Designing a minibinder against a flavodoxin reductase

The target belongs to flavodoxin reductases (ferredoxin-NADPH reductases) family 1, from Pseudomonadota, and may be a single domain of the protein.

Target sequence: MITEPDGTFITARQFPQMVRFTPSPLHDGLHLTAPDGSSSLVRFTDFTPQDAPTEVWGNHFTARVAPTVINQWLSGFFSRDVQLRWVGRS

Starting minibinder sequence: MIKFEDLAWMFPDEEGTLIYFAQAVDDDGKVKNIDVSISKNRTRLAFRLPNGTLVPTDDPNDVKQFLEFLKELQ

Structure prediction before any mutation:
Amino acid sequence: MITEPDGTFITARQFPQMVRFTPSPLHDGLHLTAPDGSSSLVRFTDFTPQDAPTEVWGNHFTARVAPTVINQWLSGFFSRDVQLRWVGRS
Amino acid sequence: MIKFEDLAWMFPDEEGTLIYFAQAVDDDGKVKNIDVSISKNRTRLAFRLPNGTLVPTDDPNDVKQFLEFLKELQ
Repeated sequence: MITEPDGTFITARQFPQMVRFTPSPLHDGLHLTAPDGSSSLVRFTDFTPQDAPTEVWGNHFTARVAPTVINQWLSGFFSRDVQLRWVGRS
Repeated sequence: MIKFEDLAWMFPDEEGTLIYFAQAVDDDGKVKNIDVSISKNRTRLAFRLPNGTLVPTDDPNDVKQFLEFLKELQ
């Protein structure tokens, strides 16, 4: 999922470019392809070990934050500071 | 018939099928936040139950509504 740094999520109505990314599963991570054809790879072990408070439509939970290089790459497409976050299996 | 209002994120399952976390409104006007998957050929839609199971929709209009909603975003 994609959030602002405070853990507030972004939505497709606010940022339609979100649905133009193509996520692909890897054995140990995620491959993201952006609308311009550039791509980035993040492994599950690359996410921070610290859980960050995260909120979606009033639902509160914790998630792990992707490395800065991934978040900076994403931020360029959304014209704002954003983070890729991962809740894990469940 | 379900009306889709917004998406929060999307991610692939182990087989590469995209799963969306969506906000939707049902026939009774009740708002739901639910995981939604669509088949790769875009003919089948499924919803995640509270127990984590994806269950196919019975209503073919749900597929049409979801595809029209995605198209409006692009």

Every structure and outcome here comes from calculation, and no affinity has been measured.

1. What do p.Leu7Val and p.Phe21Leu do to the starting design, our first template? Binder Leu7 touches target Ala12 and pairs with its backbone, while binder Phe21 rests on target Val56 and Trp57. Predicted binding is essentially unchanged, so the template stays. Val7 keeps the backbone hydrogen bond but loses the packing, and Leu21 also reaches target Asn59 and Phe61. Gains and losses may cancel.

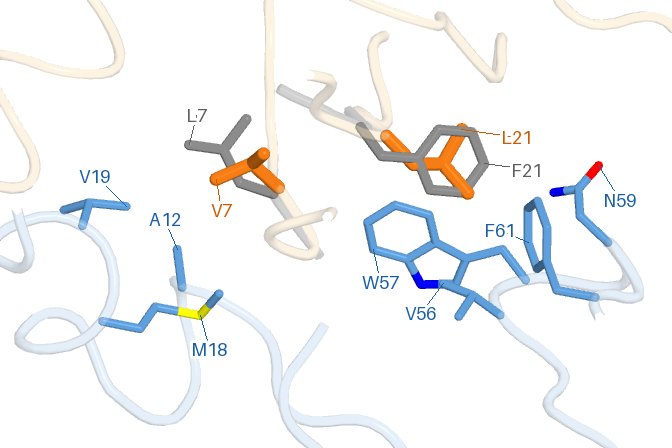
Mutations p.Leu7Val and p.Phe21Leu near target Ala12, Val56 and Trp57, with old side chains gray, new ones orange and target residues blue. Throughout, dashed lines are the polar contacts of just the one model drawn; the text counts only contacts that most of the models share.

2. How about p.Leu67Lys with p.Leu70Phe? Both leucines sit in the binder's helix without lasting target contact. The calculation has no real preference, and neither mutation is kept. Lys67 makes no steady contact either. Phe70 reaches target Val19, but small losses elsewhere may offset that.

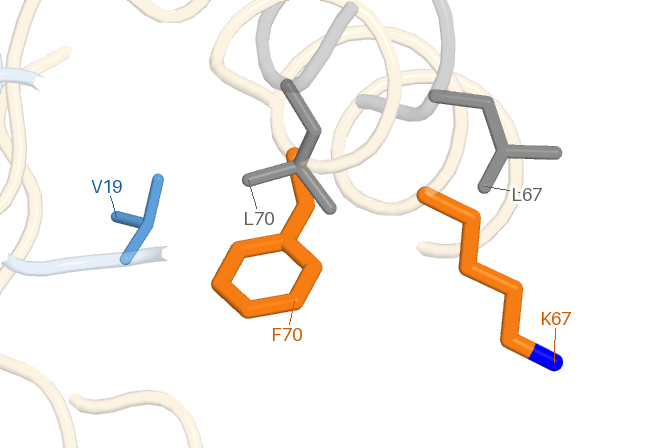
Mutations p.Leu67Lys and p.Leu70Phe, with target Val19.

3. What follows from p.Met10Leu and p.Pro12Val in the binder's first strand? Met10 touches target Val19, and Pro12 lies against target Pro23, Ser24, Pro25 and Leu30. The pair is predicted to strengthen binding, and this candidate becomes the template. Leu10 meets target Met1 and hydrogen-bonds to it, backbone to backbone, while Val12 keeps target Pro23 and Pro25. Valine suits a strand better than proline, so improved strand pairing is plausible, though either mutation could be responsible.

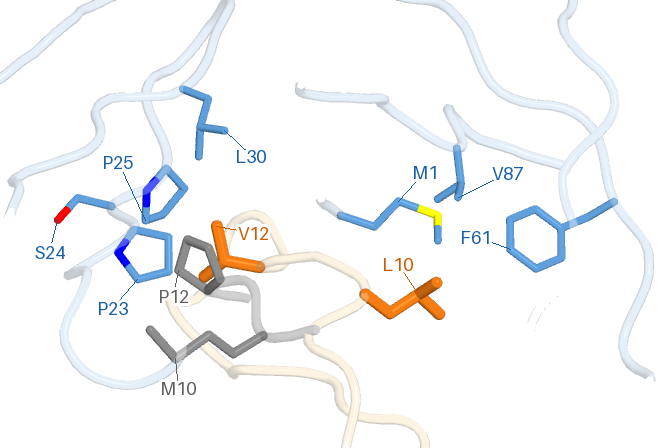
Mutations p.Met10Leu and p.Pro12Val, with target Met1, Pro23, Ser24, Pro25 and Leu30.

4. Where do p.Glu14Val and p.Arg48Gln lead? Glu14, in a binder loop, forms a salt bridge with target Arg89, and binder Arg48 only grazes target Asn59. This candidate is expected to be a much weaker binder and is dropped. It yields no reliable model of the complex. Valine cannot pair with arginine's positive charge, which is a likely cost, although Gln48 may contribute.

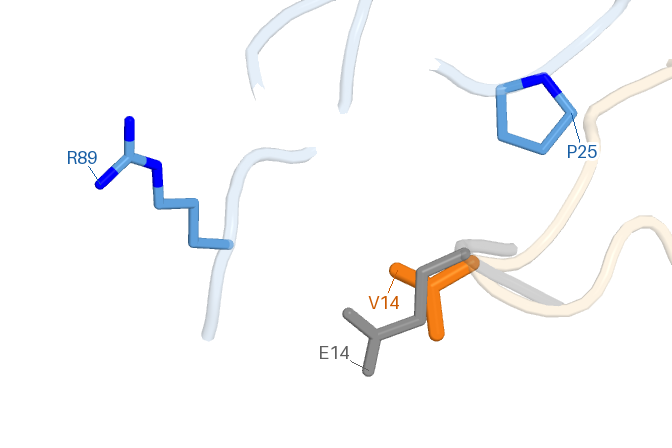
Mutation p.Glu14Val, with target Pro25 and Arg89.

5. What happens with p.Trp9Phe and p.Asp13Leu? Binder Trp9 lies among target Met1, Ile2, Pro23 and Leu84, whereas binder Asp13 hardly reaches target Pro25. The calculation strongly disfavors the pair, and the template stands. No convincing placement emerges. Phenylalanine lacks tryptophan's polar ring group and leucine removes a charge, but we cannot tell which matters.

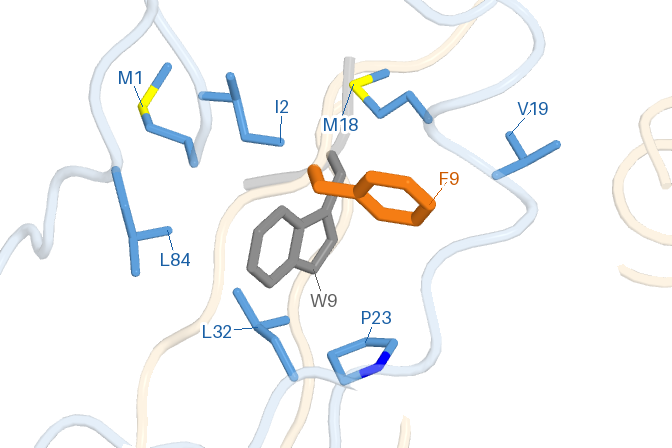
Mutation p.Trp9Phe, with target Met1, Ile2, Pro23 and Leu84.

6. What is the effect of p.Glu5Ala and p.Tyr20Val? Binder Glu5 only brushes target Arg13, as binder Tyr20 does target Val19. Predicted binding is sharply reduced, and both mutations are discarded. The binder's position becomes uncertain, which such light contacts do not explain. Glu5 may offer a useful negative charge near the arginine, or Tyr20 may support the binder's fold.

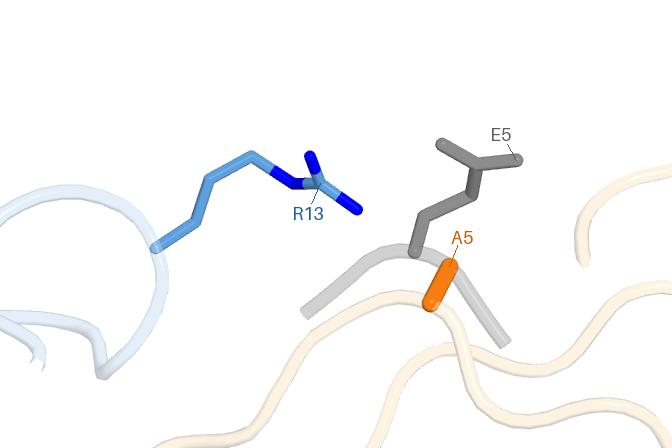
Mutation p.Glu5Ala, with target Arg13.

7. How do p.Ala8Tyr and p.Arg48Lys fare? Binder Ala8 nestles against target Phe9 and Trp57, and binder Arg48 skims target Asn59. The modelled interaction gets weaker, so we keep the template. Yet Tyr8 adds target Met1, Ile10, Met18 and Val56 and hydrogen-bonds to the target's Ile2 backbone, while Lys48 bonds to Asn59. Binder Gln23 loses its hydrogen bond to target Trp57. The bulky ring may crowd the interface, and more contact need not mean a better fit.

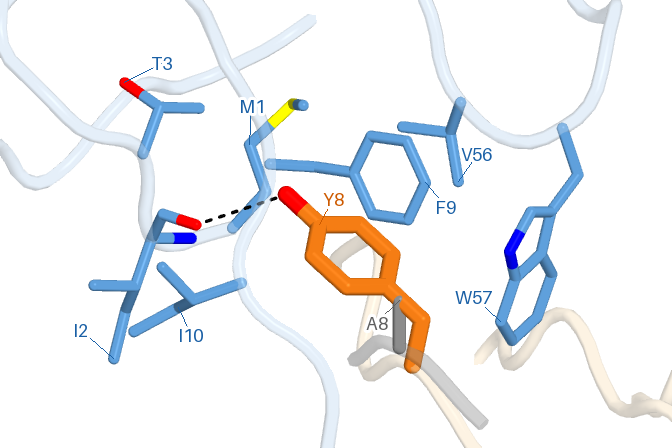
Mutation p.Ala8Tyr, with target Met1, Ile2, Phe9, Ile10, Val56 and Trp57.

8. What comes of p.Val12Leu and p.Gln74Arg? Binder Val12 touches target Pro23 and Pro25, and the binder's terminal Gln74 hydrogen-bonds to the backbone of target Val19. Together they are predicted to weaken binding greatly, and neither is retained. Leu12 trades target Pro23 for Leu30 and a backbone hydrogen bond to Trp86. Arg74 touches target Val19 and takes over binder Leu73's backbone hydrogen bond to target Arg20. The longer leucine may shift the strand, or the added positive charge may sit poorly beside Arg20.

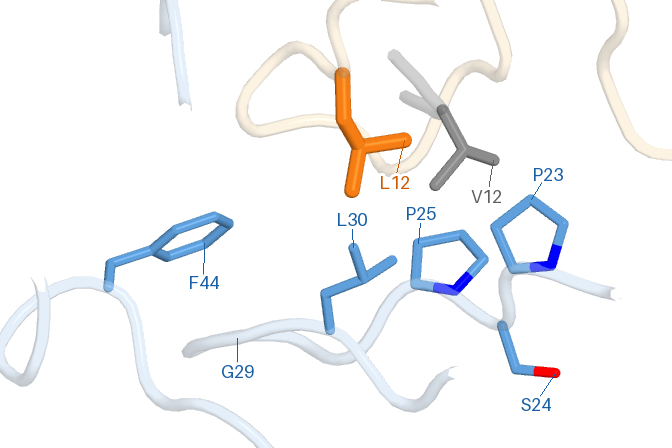
Mutation p.Val12Leu, with target Pro23, Pro25 and Leu30.

9. What if p.Phe21Leu and p.Leu70Phe are combined? In the template, binder Phe21 covers target Val56, Trp57 and Asn59, and binder Leu70 touches target Val19. The calculation favors this candidate, which becomes the template. Both new residues keep the same partners and some contacts elsewhere vanish, so the contacts do not explain the gain. Each mutation appeared earlier in a neutral pair, suggesting that their value depends on the surrounding sequence.

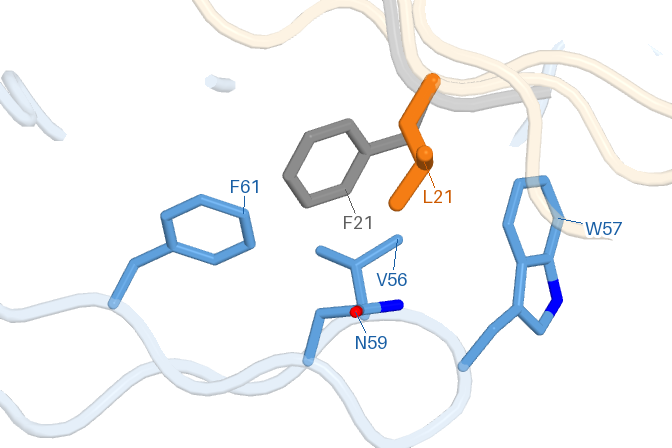
Mutation p.Phe21Leu, with target Val56, Trp57, Asn59 and Phe61.

10. What should we expect from p.Trp9Tyr and p.Leu18Ile? Binder Trp9 now contacts target Met1, Ile2, Met18, Pro23 and Leu84, and binder Leu18 also meets that proline. Predicted binding is improved, and both mutations enter the template. Tyr9 gives up target Ile2 and Leu84, Ile18 stays on Pro23, and binder Tyr20 settles against target Val19. Tyrosine preserves an aromatic ring with a polar group, and isoleucine's branching suits a strand, so either may help.

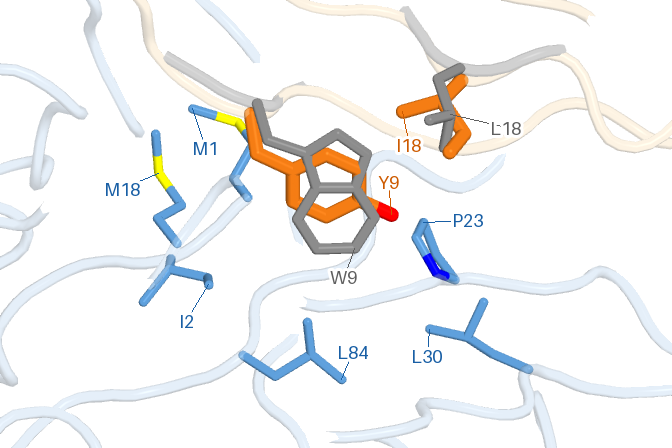
Mutations p.Trp9Tyr and p.Leu18Ile, with target Met1, Ile2, Met18, Pro23 and Leu84.

11. How does the template respond to p.Asp6Tyr and p.Arg48His? Binder Asp6 sits against target Thr11, Arg13 and Trp57, hydrogen-bonding to Thr11 and to the backbone of Ala12 and Arg13. Binder Arg48 leans on target Asn59. The modelled interaction gets far weaker, and the candidate is set aside. It has no dependable bound arrangement. A large ring probably cannot reproduce aspartate's compact hydrogen bonding, though His48 may share the blame.

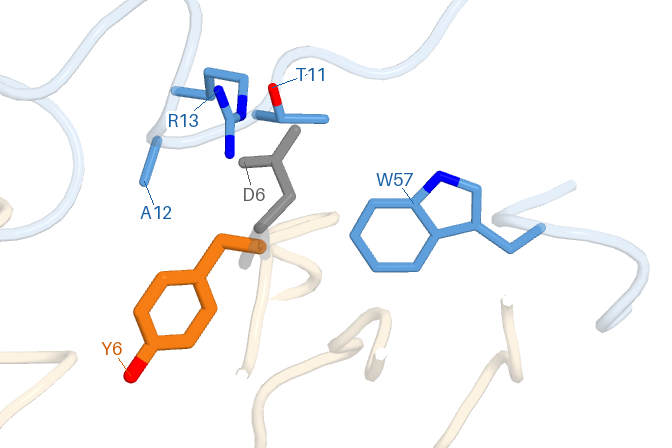
Mutation p.Asp6Tyr laid onto the template's pose, with target Thr11, Ala12, Arg13 and Trp57.

12. And p.Tyr9Trp with p.Ile18Thr? Binder Tyr9 contacts target Met1, Met18 and Pro23, the last shared with binder Ile18. Predicted binding stays about level, and the template is retained. Trp9 regains target Ile2 and Leu84, and binder Phe11 and Val12 pick up target Trp86. The smaller, polar Thr18 scarcely reaches Pro23, which may balance those gains.

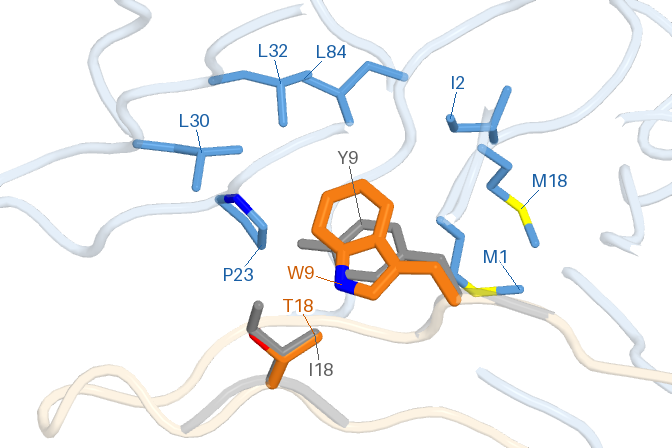
Mutations p.Tyr9Trp and p.Ile18Thr, with target Met1, Ile2, Met18, Pro23 and Leu84.

13. What do p.Pro60Lys and p.Phe70Trp bring to the binder's helix? Pro60 has no lasting target contact, and Phe70 rests on target Val19. This candidate is expected to be a stronger binder and takes over as the template. Lys60 remains off the interface, Trp70 keeps target Val19, and binder Glu14 gains packing against target Arg89. The larger ring may cover the valine better, or replacing proline may alter the helix.

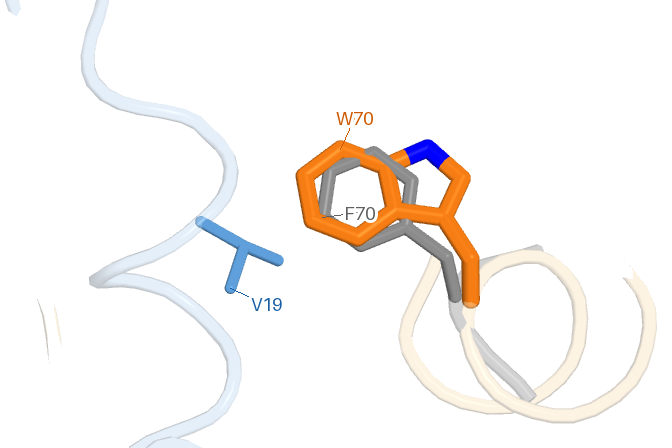
Mutation p.Phe70Trp, with target Val19.

14. What about p.Val12Pro and p.Ile18Phe? Both existing binder residues touch target Pro23. The calculation disfavors the pair by a wide margin, so the template holds. Pro12 only grazes target Pro25, Phe44 and Trp86, Phe18 has no steady partner, and binder Phe11 moves from target Val87 to Leu30 and Phe44. Leaving Pro23 may be costly. Proline at position 12 did reach it in the starting design, however, so Phe18 or the combination could be the cause.

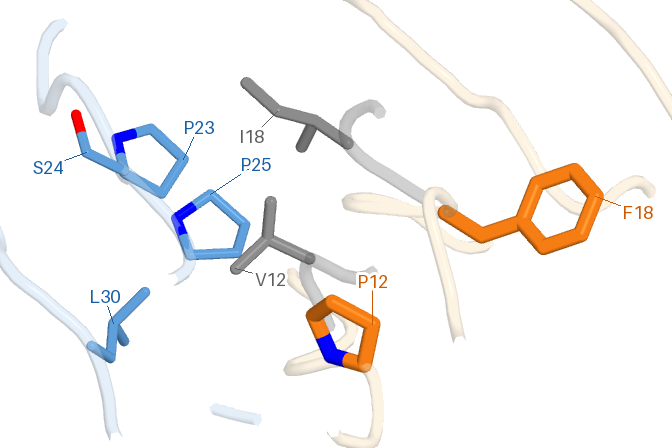
Mutations p.Val12Pro and p.Ile18Phe, with target Pro23, Ser24, Pro25 and Leu30.

15. How do p.Tyr9Trp and p.Trp70Phe act together? Binder Tyr9 lies on target Met1, Met18 and Pro23, and binder Trp70 on target Val19. They are predicted to weaken binding and are not adopted. Trp9 again adds target Ile2 and Leu84, and Phe70 keeps Val19, but binder Leu10 and Glu14 lose their packing on target Met1 and Arg89, respectively. Alongside candidates 12 and 13, this suggests a preference for Trp70 without isolating it.

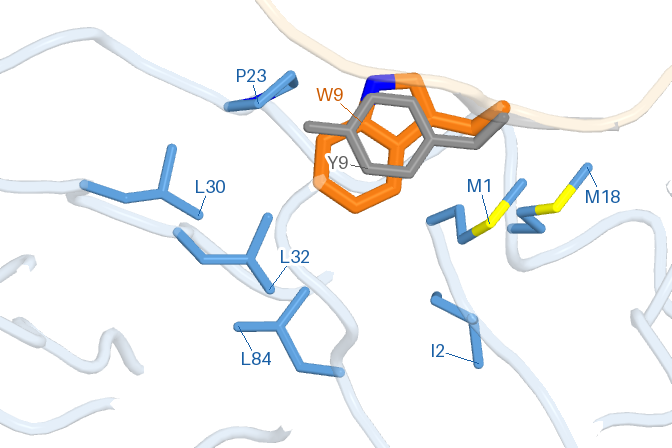
Mutation p.Tyr9Trp, with target Met1, Ile2, Met18, Pro23 and Leu84.

16. What results from p.Asp6Asn and p.Phe11Tyr? Binder Asp6 makes its hydrogen bonds along target Thr11 to Arg13, and binder Phe11 touches target Val87. Predicted binding is greatly reduced, leaving the template in place. Asn6 keeps all of aspartate's contacts, while Tyr11 has no stable partner. The loss may come from removing a negative charge near target Arg13, from adding a hydroxyl at a hydrophobic contact, or from both.

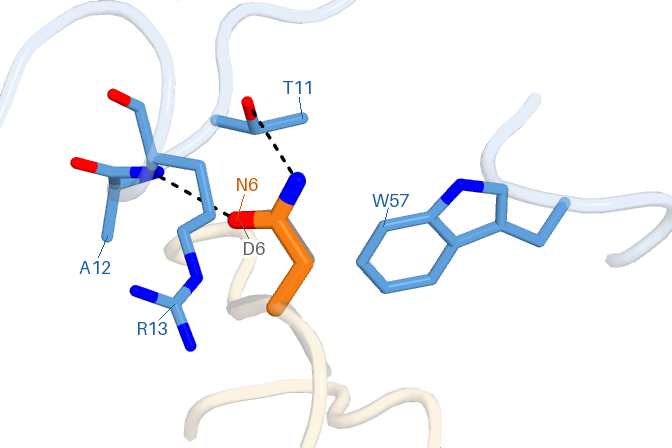
Mutation p.Asp6Asn, with target Thr11, Ala12, Arg13 and Trp57.

17. What happens under p.Tyr20Phe and p.Phe69Val? Binder Tyr20 lightly touches target Val19, and binder Phe69 just reaches target Arg13. This candidate is expected to be a far weaker binder and is passed over. The calculation cannot place it with confidence, and those faint contacts offer no explanation. Both residues may instead help hold the binder in shape.

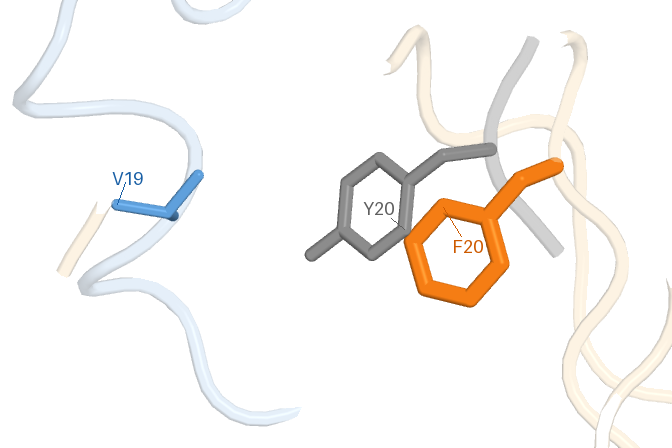
Mutation p.Tyr20Phe, with target Val19.

18. Where do p.Asp6Phe and p.Phe11Ser take us? Binder Asp6 hydrogen-bonds along target Thr11 to Arg13, and binder Phe11 rests against target Val87. The modelled interaction gets much weaker, and the template is unchanged. No trustworthy complex results. Phenylalanine's side chain cannot make aspartate's hydrogen bonds, and serine offers little hydrophobic surface, so either could account for the loss.

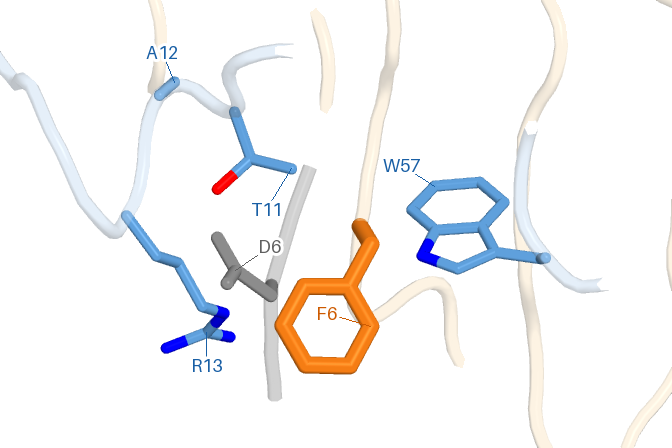
Mutation p.Asp6Phe, with target Thr11, Ala12, Arg13 and Trp57.

The best design is candidate 13, which carries p.Trp9Tyr, p.Met10Leu, p.Pro12Val, p.Leu18Ile, p.Phe21Leu, p.Pro60Lys and p.Leu70Trp. The calculation favors it strongly over the starting design and models its interface with confidence.

Its sequence: MIKFEDLAYLFVDEEGTIIYLAQAVDDDGKVKNIDVSISKNRTRLAFRLPNGTLVPTDDKNDVKQFLEFWKELQ

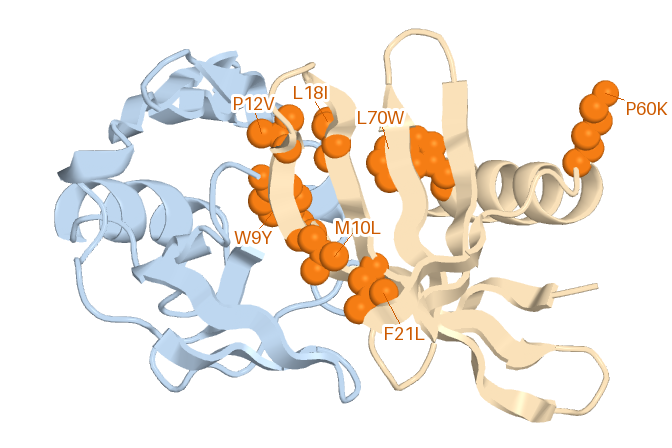
The whole final complex, with the target pale blue, the binder pale orange and side chains that differ from the start as orange spheres.

What, then, does this target want? The predictions favor a binder whose first strand pairs with the target backbone, through binder Leu7 at target Ala12 and binder Leu10 at target Met1. They favor acidic residues near the target's arginines: binder Asp6, hydrogen-bonding along Thr11 to Arg13, and binder Glu14, bridging to Arg89.

Between these, the favored binder has a small Ala8 against target Trp57, an aromatic Tyr9 over target Met1, Met18 and Pro23, and a nonpolar Phe11 on target Val87. Branched Val12 and Ile18 share target Pro23, Leu21 covers target Val56, Trp57 and Asn59, and the helix lays a large Trp70 on target Val19.

Because mutations came in pairs, the cautions are inferences. The predictions argue against removing the charge at binder positions 6 or 14, adding bulk at 8 or 12, placing phenylalanine at 18, or making 11 polar. Every candidate that alters binder Tyr20 or Arg48 is also disfavored, so even lightly contacting residues deserve care, and added contact alone is no guide to stronger predicted binding.